Minibinder Mutations Against a TraR/DksA Family Transcriptional Regulator

The most distinctive residue of this site is an arginine on a target helix, which three acidic side chains of the starting binder approached together. The target is a TraR/DksA family transcriptional regulator from Bacteroidota, and the binder is a 69-residue helical minibinder. Both structures and outcomes here are computed, not measured: each effect on binding is inferred from how a structure prediction model rated the interface.

Target sequence: MTIEEKKVLKSRLESKIKRTRVKIERMEEMTQPIGPENAIGRVSRMDAINNKSVMEAALRSSRKELDEMESAWRHIDNDPNFGKCERCHNEIPFKRLAVMPGSRYCVHCA
Starting binder sequence: QNFLERAFKIVFKVIERSGSDELMDEFIELLEFFEDIEDSGDEEAEERHSIKILRKLISLYRRARKALQ

Predicted complex (target, then binder):
């Protein structure tokens, strides 16, 4: 990975980490428990429960993505294996890392 | 909001499989434009550009699918 590519990737990591933290905070606010005062009908309550389940799945996915990006941030300057697929050990294409900076796998192993 | 993010992910995967460097460069440019708008915090700009961004994503998707044929 060139010096210029690493500089671009660090900039994208920093921005995407910040953005993802904001999204997680908002999702955590949206997954608050459904209280008794919000019960209006059997169908409406079931819809609210289903929406919460979908948001919780999205929250888990975002937290995993954030963890992967934060790990990449810690290792990008001091890990000689950074940017290599953890399964096949081939270099992950730069443009894949640019779009998904927390990526640990190449397209074939993902 | 999440709709555009999901659309970007879908289109990325198709472009990646197509192997087209040209389509990938156009995709990255569009992604950076969208991310700059998000980082600005300007909700009016997000609404103003959302349809244009979606149209460009659909165009990229169709072009990438054609390249796979």
């Amino acid at each position: 990975m060139t010096i210029e590519e690493k500089k671009v990737l660090k900039s994208r990591l920093e921005s995407k980490i910040k953005r993802t933290r904001v999204k997680i905070e908002r999702m955590e606010e949206m997954t608050q428990p459904i209280g008794p005062e919000n019960a209006i009908g059997r169908v409406s309550r079931m819809d609210a429960i289903n929406n919460k389940s979908v948001m919780e799945a999205a929250l888990r996915s975002s937290r995993k993505e954030l963890d992967e990006m934060e790990s990449a941030w810690r290792h990008i300057d001091n890990d000689p294996n950074f940017g290599k697929c953890e399964r096949c050990h081939n270099e992950i294409p730069f443009k894949r890392l640019a779009v998904m900076p927390g990526s640990r796998y190449c397209v074939h192993c993902a | 909001q999440n709709f555009l993010e999901r659309a970007f992910k879908i289109v990325f995967k198709v472009i990646e499989r197509s192997g087209s460097d040209e389509l990938m460069d156009e995709f990255i440019e569009l992604l950076e434009f969208f991310e700059d708008i998000e980082d600005s915090g300007d909700e009016e700009a997000e609404e103003r550009h959302s349809i244009k961004i979606l149209r460009k994503l659909i165009s990229l998707y169709r072009r990438a699918r054609k390249a796979l044929q």

That arginine is the target's Arg19, met by the binder's Glu35, Glu38 and Asp39. Around it lie more target bases: Arg12, Lys16, Lys23, Lys95 and Arg96. Between Lys95 and Arg96 on one side and Met100 on the other, the target's Val99 offers a greasy patch, covered by the binder's Phe12, Phe27, Ile28 and Leu31. Every variant was built from the best design so far, and its mutations were kept only if the prediction improved.

1. The first variant placed aspartate in place of Phe12 on helix 1 and valine in place of Leu31 on helix 2. Phe12 had lain against the target's Arg96, Val99 and Met100, and Leu31 against Val99. The variant was predicted to bind far more weakly, and the starting design was retained. No trustworthy pose emerged, so new contacts cannot be read. A likely reason is that a charged aspartate suits a greasy patch poorly.

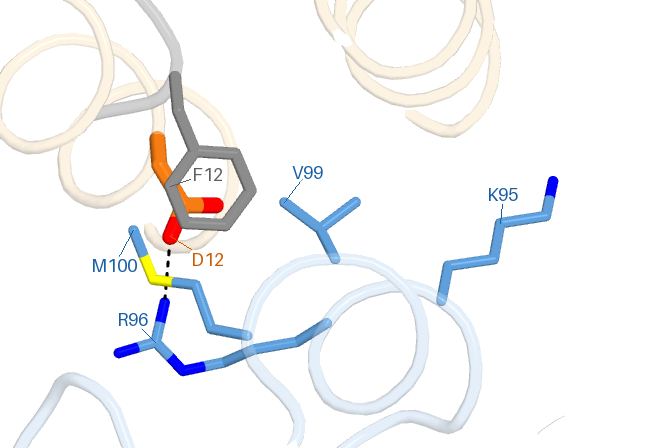
Aspartate in place of Phe12, old side chain gray and new one orange, with the target's Lys95, Arg96, Val99 and Met100 in blue. Here and below, any dashes link polar atoms that lie close in one sampled model; the description keeps to bonds found in a majority of the models.

2. This variant carried aspartate in place of Glu16 on helix 1 and proline in place of Glu38 on helix 2. Glu16 had paired with the target's Arg96 and touched Val107; Glu38 had formed salt bridges with Arg19 and Lys23. In silico, the variant underperformed the best design so far by a wide margin. Asp16 kept both of its contacts, whereas Pro38 held none. Proline fits poorly inside a helix, which may have contributed.

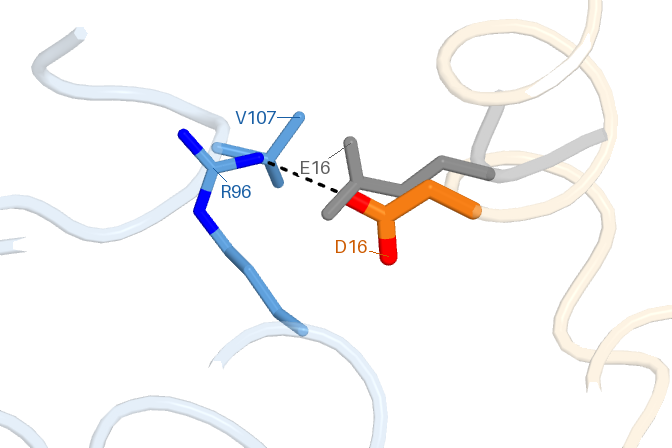
Aspartate in place of Glu16, near the target's Arg96 and Val107.

3. Here aspartate stood in place of Glu5 on helix 1, and leucine in place of Glu32 on helix 2. Glu5 had formed a salt bridge with the target's Lys23 and lain along it, while Glu32 made only marginal contact with Arg12. This variant was predicted to bind better, and both mutations were carried forward. Asp5 kept the salt bridge, Leu32 still only grazed Arg12, and the unchanged Glu35 gained a salt bridge with the target's Lys16. That extra charge pairing may have helped, but the two mutations cannot be credited separately.

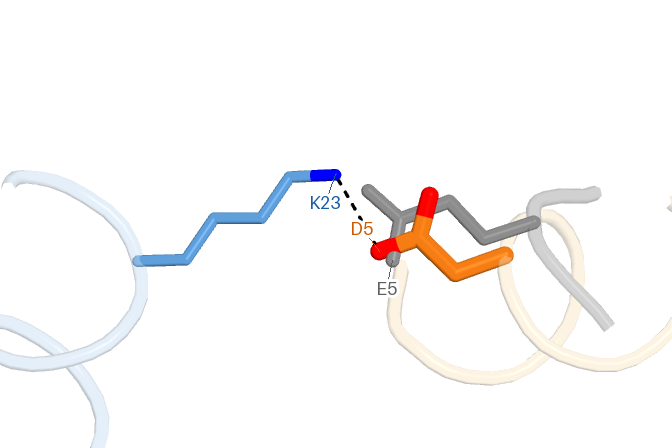
Aspartate in place of Glu5, beside the target's Lys23.

4. Tyrosine in place of Asp5 was combined with alanine in place of Asp21 at the start of helix 2. Asp5 had bridged to the target's Lys23, and Asp21 had sat at the margin of Lys95. Predicted affinity decreased sharply, and the best design so far was unchanged. Tyr5 made only slight contact with Arg19, Ala21 touched nothing steadily, and Glu38 also lost its salt bridge with Lys23. The likely cost was the loss of negative charge facing target lysines.

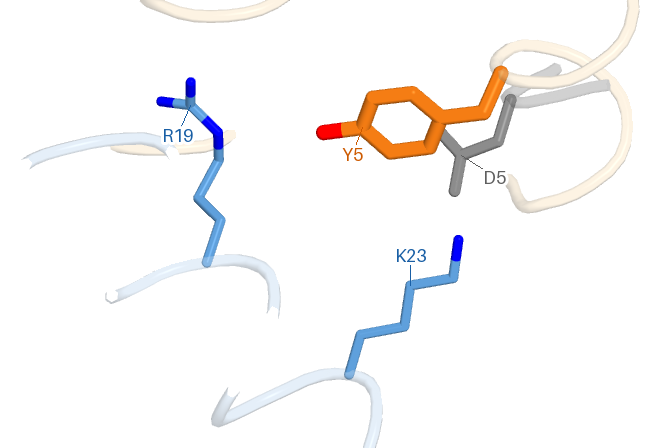
Tyrosine in place of Asp5, with the target's Arg19 and Lys23.

5. Two helix 2 mutations came next: glutamate in place of Asp21, which had grazed the target's Lys95, and threonine in place of Glu38, which had formed salt bridges with Arg19 and Lys23. The variant was predicted to bind worse. Glu21 gained a salt bridge with Lys95, yet Thr38 was left with a faint contact to Arg19. The small, uncharged threonine probably gave up more than the new salt bridge returned.

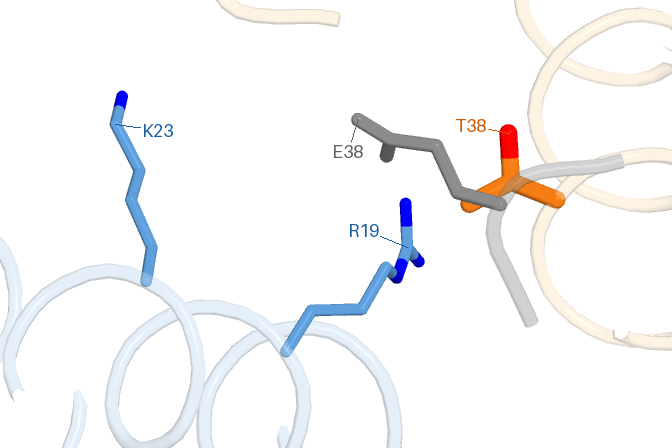
Threonine in place of Glu38, with the target's Arg19 and Lys23.

6. This variant combined tyrosine in place of Glu16, aspartate in place of Met24 and tryptophan in place of Asp25. Glu16 had paired with the target's Arg96 and touched Val107, Met24 had covered Lys95, and Asp25 had formed a salt bridge with that same lysine. It was predicted to bind much more weakly than the best design so far. The model settled on no reliable pose, so the new contacts are unknown. Removing the acids at 16 and 25 may have left Arg96 and Lys95 without partners.

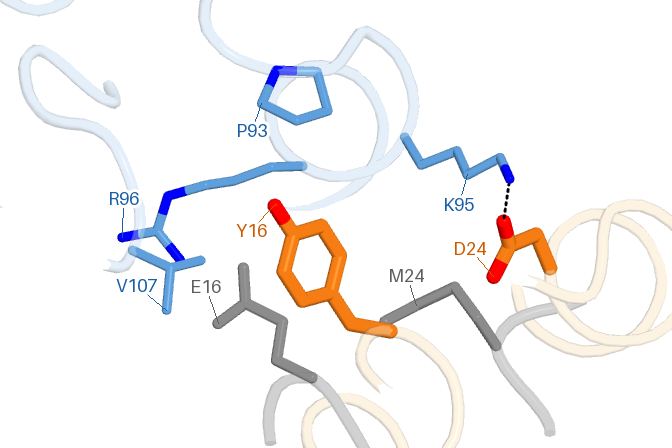
Tyrosine in place of Glu16 and aspartate in place of Met24, with the target's Pro93, Lys95, Arg96 and Val107.

7. Alanine in place of Asp21, arginine in place of Asp25 and glutamine in place of Glu38 were tried together on helix 2. Asp21 had brushed the target's Lys95, Asp25 had bridged to it, and Glu38 had paired with Arg19 and Lys23. A large drop in predicted affinity followed, again without a dependable pose. All three mutations removed negative charge, and Arg25 would bring positive charge towards a target lysine, a plausible source of repulsion.

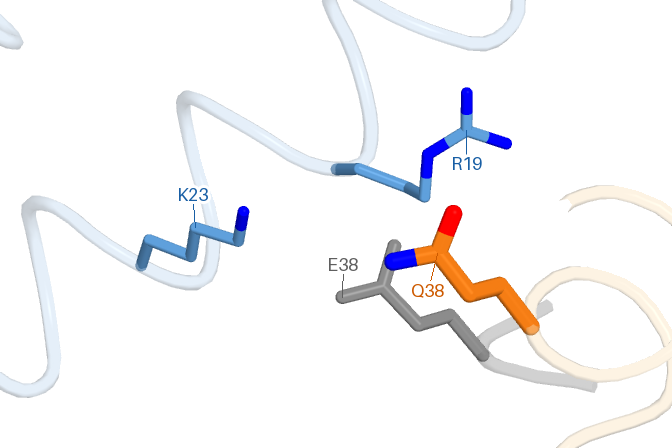
Glutamine in place of Glu38, with the target's Arg19 and Lys23.

8. Tyrosine in place of Asp5 returned, this time with leucine in place of Phe27 on helix 2. Asp5 held the salt bridge with the target's Lys23, and Phe27 lay against Val99. The variant was far behind the best design so far in silico, and its interface could not be placed with confidence. As before, tyrosine brought no charge to answer Lys23; the share due to Leu27, which is greasy but not aromatic, cannot be separated.

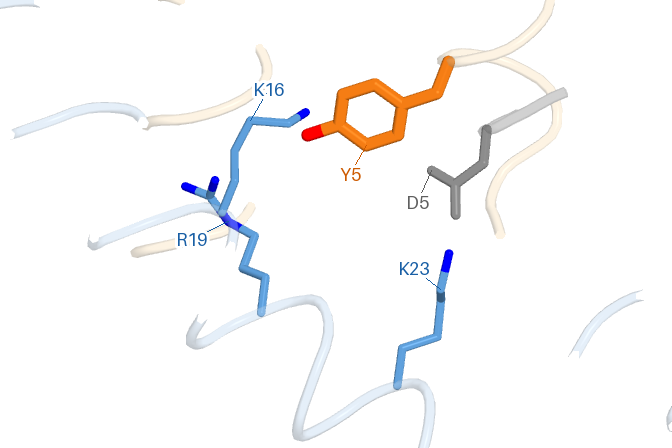
Tyrosine in place of Asp5, with the target's Lys16, Arg19 and Lys23.

9. Tyrosine took the place of both Glu35 and Asp39 on helix 2. Glu35 had formed salt bridges with the target's Arg12, Lys16 and Arg19, and Asp39 another with Arg19. Predicted binding became far worse, and the binder settled in a different pose. There, Tyr35 lay against the target's Met30, Ile49, Asn51 and Met55, and Tyr39 against Met30. Without its two acids, this stretch probably had little to hold it by the basic cluster.

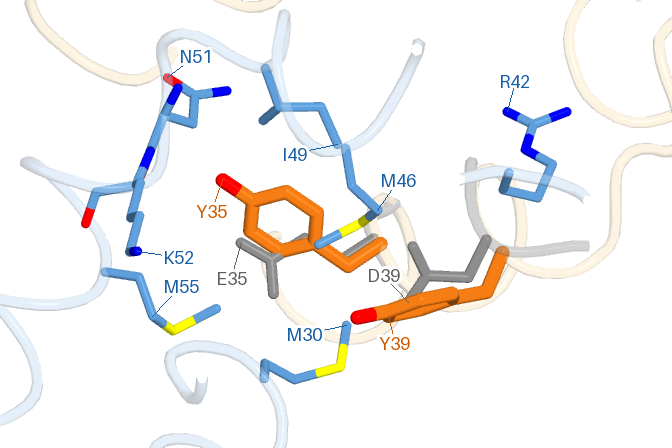
Tyrosine in place of Glu35 and Asp39, the old binder laid onto the new pose, with the target's Met30, Arg42, Met46, Ile49, Asn51, Lys52 and Met55.

10. Tyrosine in place of Glu35 was tested again, with aspartate in place of Glu38 and glutamine in place of Asp39. All three original acids had paired with the target's Arg19, Glu35 also reaching Arg12 and Lys16, and Glu38 reaching Lys23. The variant was predicted to bind much worse, with no pose firm enough to interpret. Only one of the three acids remained, a probable weakness against so basic a surface.

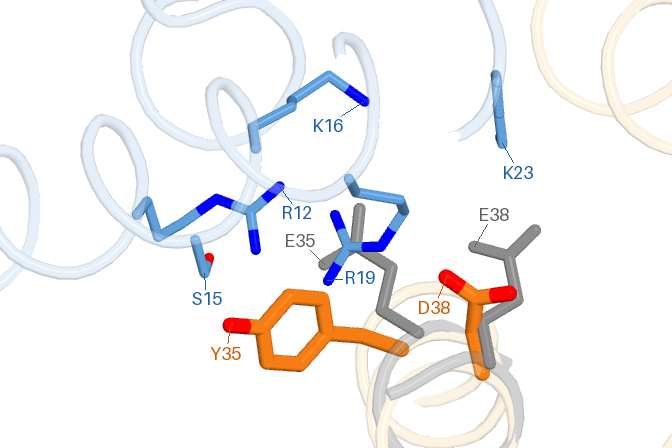
Tyrosine in place of Glu35 and aspartate in place of Glu38, laid onto the earlier design's pose, with the target's Arg12, Ser15, Lys16, Arg19 and Lys23.

11. Aspartate in place of Glu16 met isoleucine in place of Glu38 and alanine in place of Ser50 on helix 3. Glu16 had paired with the target's Arg96 and touched Val107, Glu38 had bridged to Arg19 and Lys23, and Ser50 had no steady contact. Predicted affinity was essentially unchanged, so the best design so far stayed in place. Asp16 kept both contacts, while Ile38 only skimmed Arg19. The binder's Arg17 now covered Val107, but its Lys9 came near the like-charged Lys23. Keeping the acid at 16 may explain the small effect.

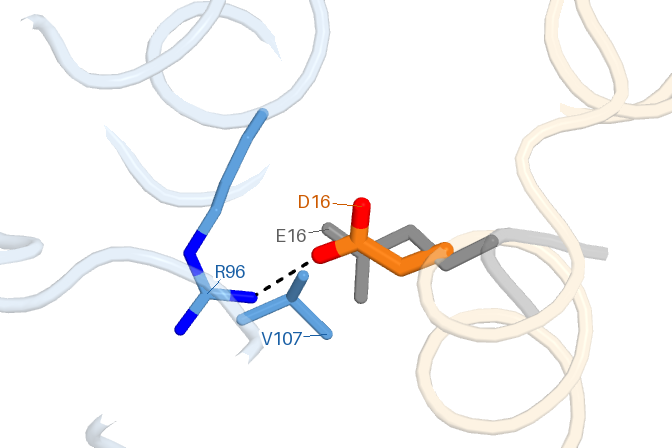
Aspartate in place of Glu16, with the target's Arg96 and Val107.

12. This variant had leucine in place of both Phe12 and Glu16, and phenylalanine in place of Leu32. Phe12 had covered the target's Arg96, Val99 and Met100; Glu16 had paired with Arg96 and touched Val107; Leu32 had barely reached Arg12. It underperformed heavily in silico. Leu12 kept Val99 and Met100 but lost Arg96, Leu16 touched Arg96 without a salt bridge, and Phe32 lay against Arg12. Loss of the charge pairing at Arg96 is a likely contributor.

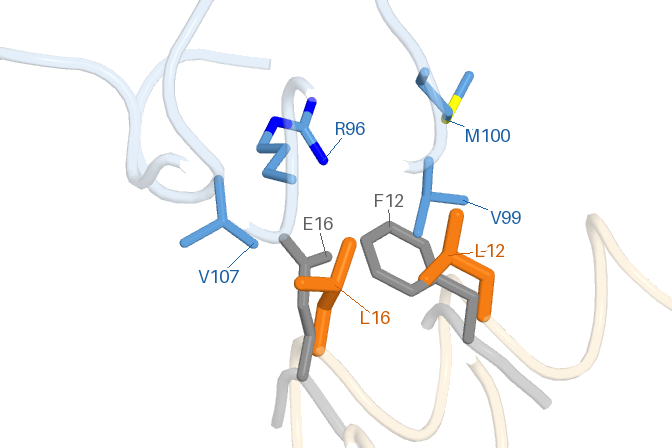
Leucine in place of Phe12 and Glu16, with the target's Arg96, Val99, Met100 and Val107.

13. Glutamate in place of Asp5 restored the starting residue, alongside alanine in place of Val11 and isoleucine in place of Glu38. Asp5 had bridged to the target's Lys23, Val11 had no steady contact, and Glu38 had paired with Arg19 and Lys23. The prediction showed no meaningful change. Glu5 formed the same salt bridge, and Ile38 lay against Arg19. Either acid seems able to serve at 5, since both carry the needed charge.

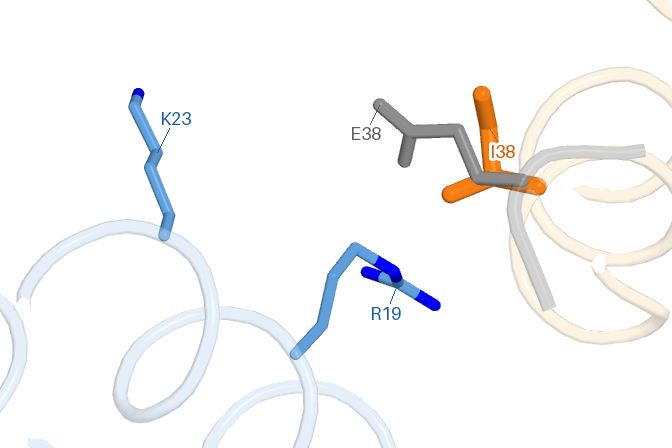
Isoleucine in place of Glu38, with the target's Arg19 and Lys23.

14. Asparagine in place of Gln1, isoleucine in place of Glu38 and threonine in place of Ser40 formed the next variant. Only Glu38 had touched the target, through salt bridges with Arg19 and Lys23. Predicted binding was about equal to that of the best design so far. Ile38 again rested on Arg19, and the other two positions stayed free of contact. Greasy contact may partly offset the lost charge at 38.

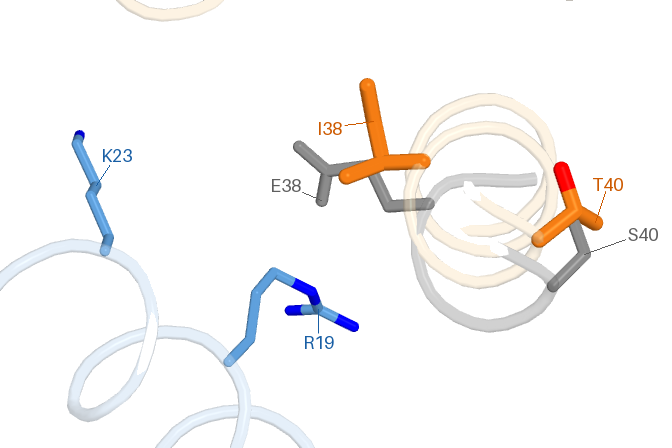
Isoleucine in place of Glu38 and threonine in place of Ser40, with the target's Arg19 and Lys23.

15. Tyrosine in place of Phe3, which touched nothing on the target, joined aspartate in place of Glu16 and isoleucine in place of Glu38. Glu16 had paired with the target's Arg96 and met Val107; Glu38 had paired with Arg19 and Lys23. The variant neither gained nor lost noticeably in predicted affinity. Asp16 preserved its contacts, but Ile38 hardly reached Arg19, Glu35 lost Lys16, and the binder's Lys9 sat near Lys23. The retained acid at 16 again offers a partial explanation.

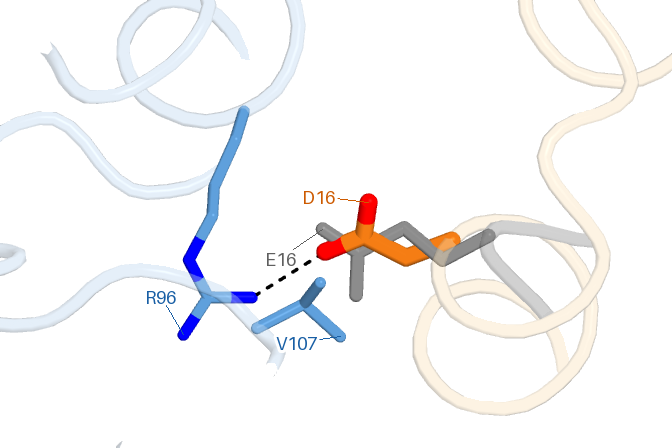
Aspartate in place of Glu16, with the target's Arg96 and Val107.

16. Leucine in place of Asn2, near the start of helix 1, was paired with arginine in place of Asp36 on helix 2. Neither original residue had a steady contact with the target. This variant outperformed the best design so far in silico, and both mutations were carried forward. Leu2 now lay against the target's Met55 and Ala58, while Arg36 remained out of contact. New greasy contact from Leu2 is the likelier reason, though the pair was never separated.

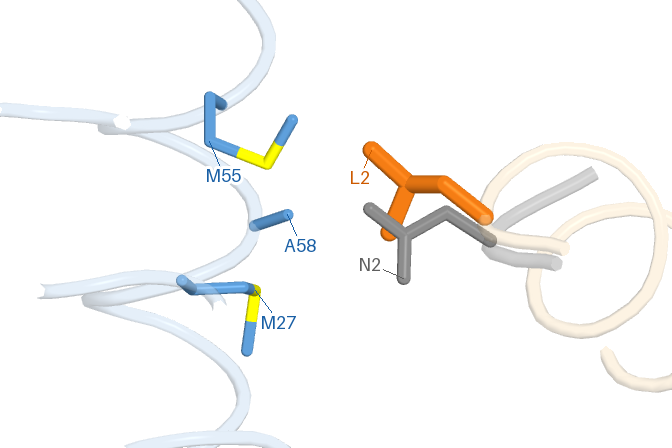
Leucine in place of Asn2, with the target's Met27, Met55 and Ala58.

17. Aspartate in place of Glu35 was combined with threonine in place of Glu38. Glu35 had bridged to the target's Arg12, Lys16 and Arg19, and Glu38 to Arg19 and Lys23. Predicted affinity fell steeply, and the pose shifted. Asp35 kept Arg12 and Arg19 but lost Lys16, and Thr38 formed a hydrogen bond with Arg19. Elsewhere, Leu2 lost Met55 and Ala58, and Asp5 lost Lys23. The shorter acid at 35 and the missing charge at 38 may both have loosened the fit.

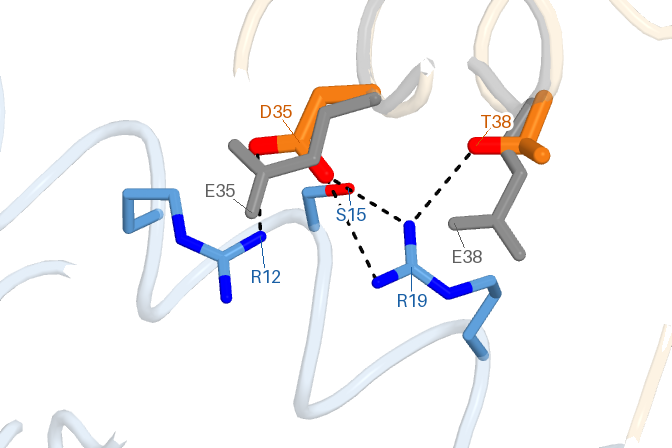
Aspartate in place of Glu35 and threonine in place of Glu38, the old binder laid onto the new pose, with the target's Arg12, Ser15 and Arg19.

18. Leucine in place of Asp5, histidine in place of Leu31 and aspartate in place of Glu35 were introduced together. Asp5 had bridged to the target's Lys23, Leu31 had covered Val99, and Glu35 had paired with Arg12, Lys16 and Arg19. The variant was predicted to bind far worse, and its pose was too uncertain to yield contacts. Leu5 cannot pair with a lysine, and polar histidine suits Val99 less well than leucine; either could have contributed.

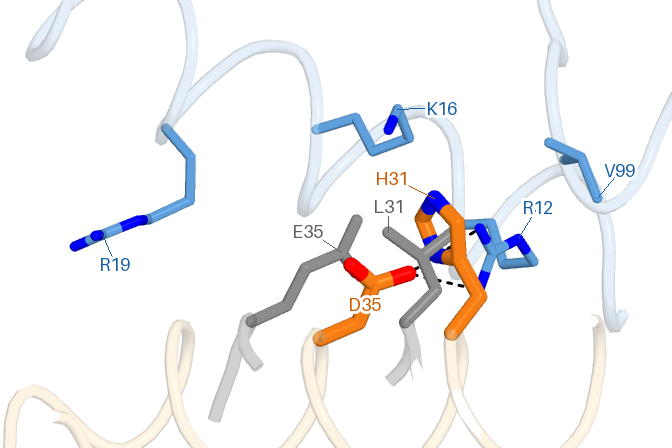
Aspartate in place of Glu35 and histidine in place of Leu31, with the target's Arg12, Lys16, Arg19 and Val99.

19. The last variant had serine in place of Gln1, valine in place of Ile15 and arginine in place of Ile58 on helix 3. None of the three original residues touched the target steadily. Predicted affinity increased, and all three mutations were kept. The new residues made no steady contacts either, but Glu35 gained a backbone hydrogen bond to the target's Arg19, and Glu38 lay against that arginine. The contacts do not show how such distant mutations produced the gain.

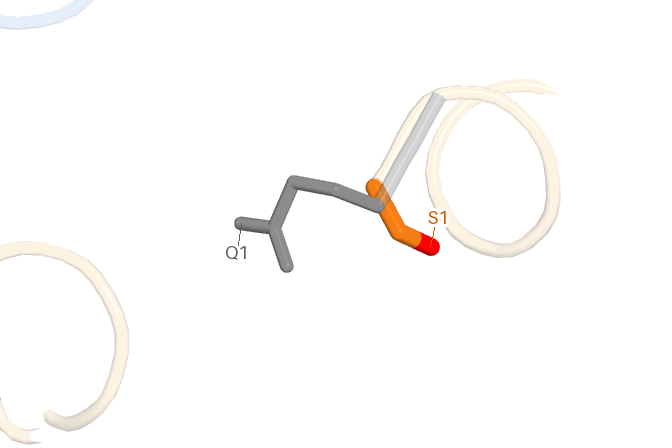
Serine in place of Gln1, with no target residue close enough to be drawn.

This last variant was the best design overall, and it was predicted to bind far better than the starting design. It carries Ser1, Leu2, Asp5, Val15, Leu32, Arg36 and Arg58.

Final binder sequence: SLFLDRAFKIVFKVVERSGSDELMDEFIELLLFFERIEDSGDEEAEERHSIKILRKLRSLYRRARKALQ

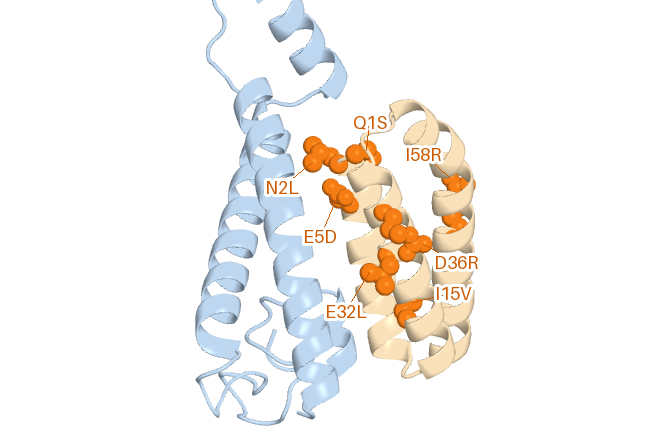
The whole final complex, target pale blue and binder pale orange, with side chains that differ from the start as orange spheres.

What this target wants from a binder, according to the predictions, is negative charge against its basic helices and greasy side chains over the patches between them. At 5, aspartate or glutamate is favored opposite the target's Lys23; variants with tyrosine or leucine there fared far worse, always alongside other mutations. Glutamate at 35 is favored for Arg12, Lys16 and Arg19: variants with tyrosine or the shorter aspartate all fell badly, though never with that mutation alone. Asp39 supports the same cluster, but was changed only together with Glu35.

Position 38 is more forgiving. Isoleucine held level in several combinations, whereas variants with threonine, glutamine, proline or aspartate lost ground. At 16, an acid is favored for Arg96; aspartate held level twice, and its one poor showing came with proline at 38. Asp25 is best kept acidic to face Lys95.

Over Val99, the predictions favor Phe12, Phe27 and Leu31, and leucine at 2 is favored near Met55. Substitutes at 12, 27 and 31 were tested only in company, so their separate costs are unknown. The clearest things to avoid are positive charge facing the target's bases, polar or charged groups over Val99, and proline within helix 2. Positions away from the interface may still matter, for reasons the contacts do not reveal.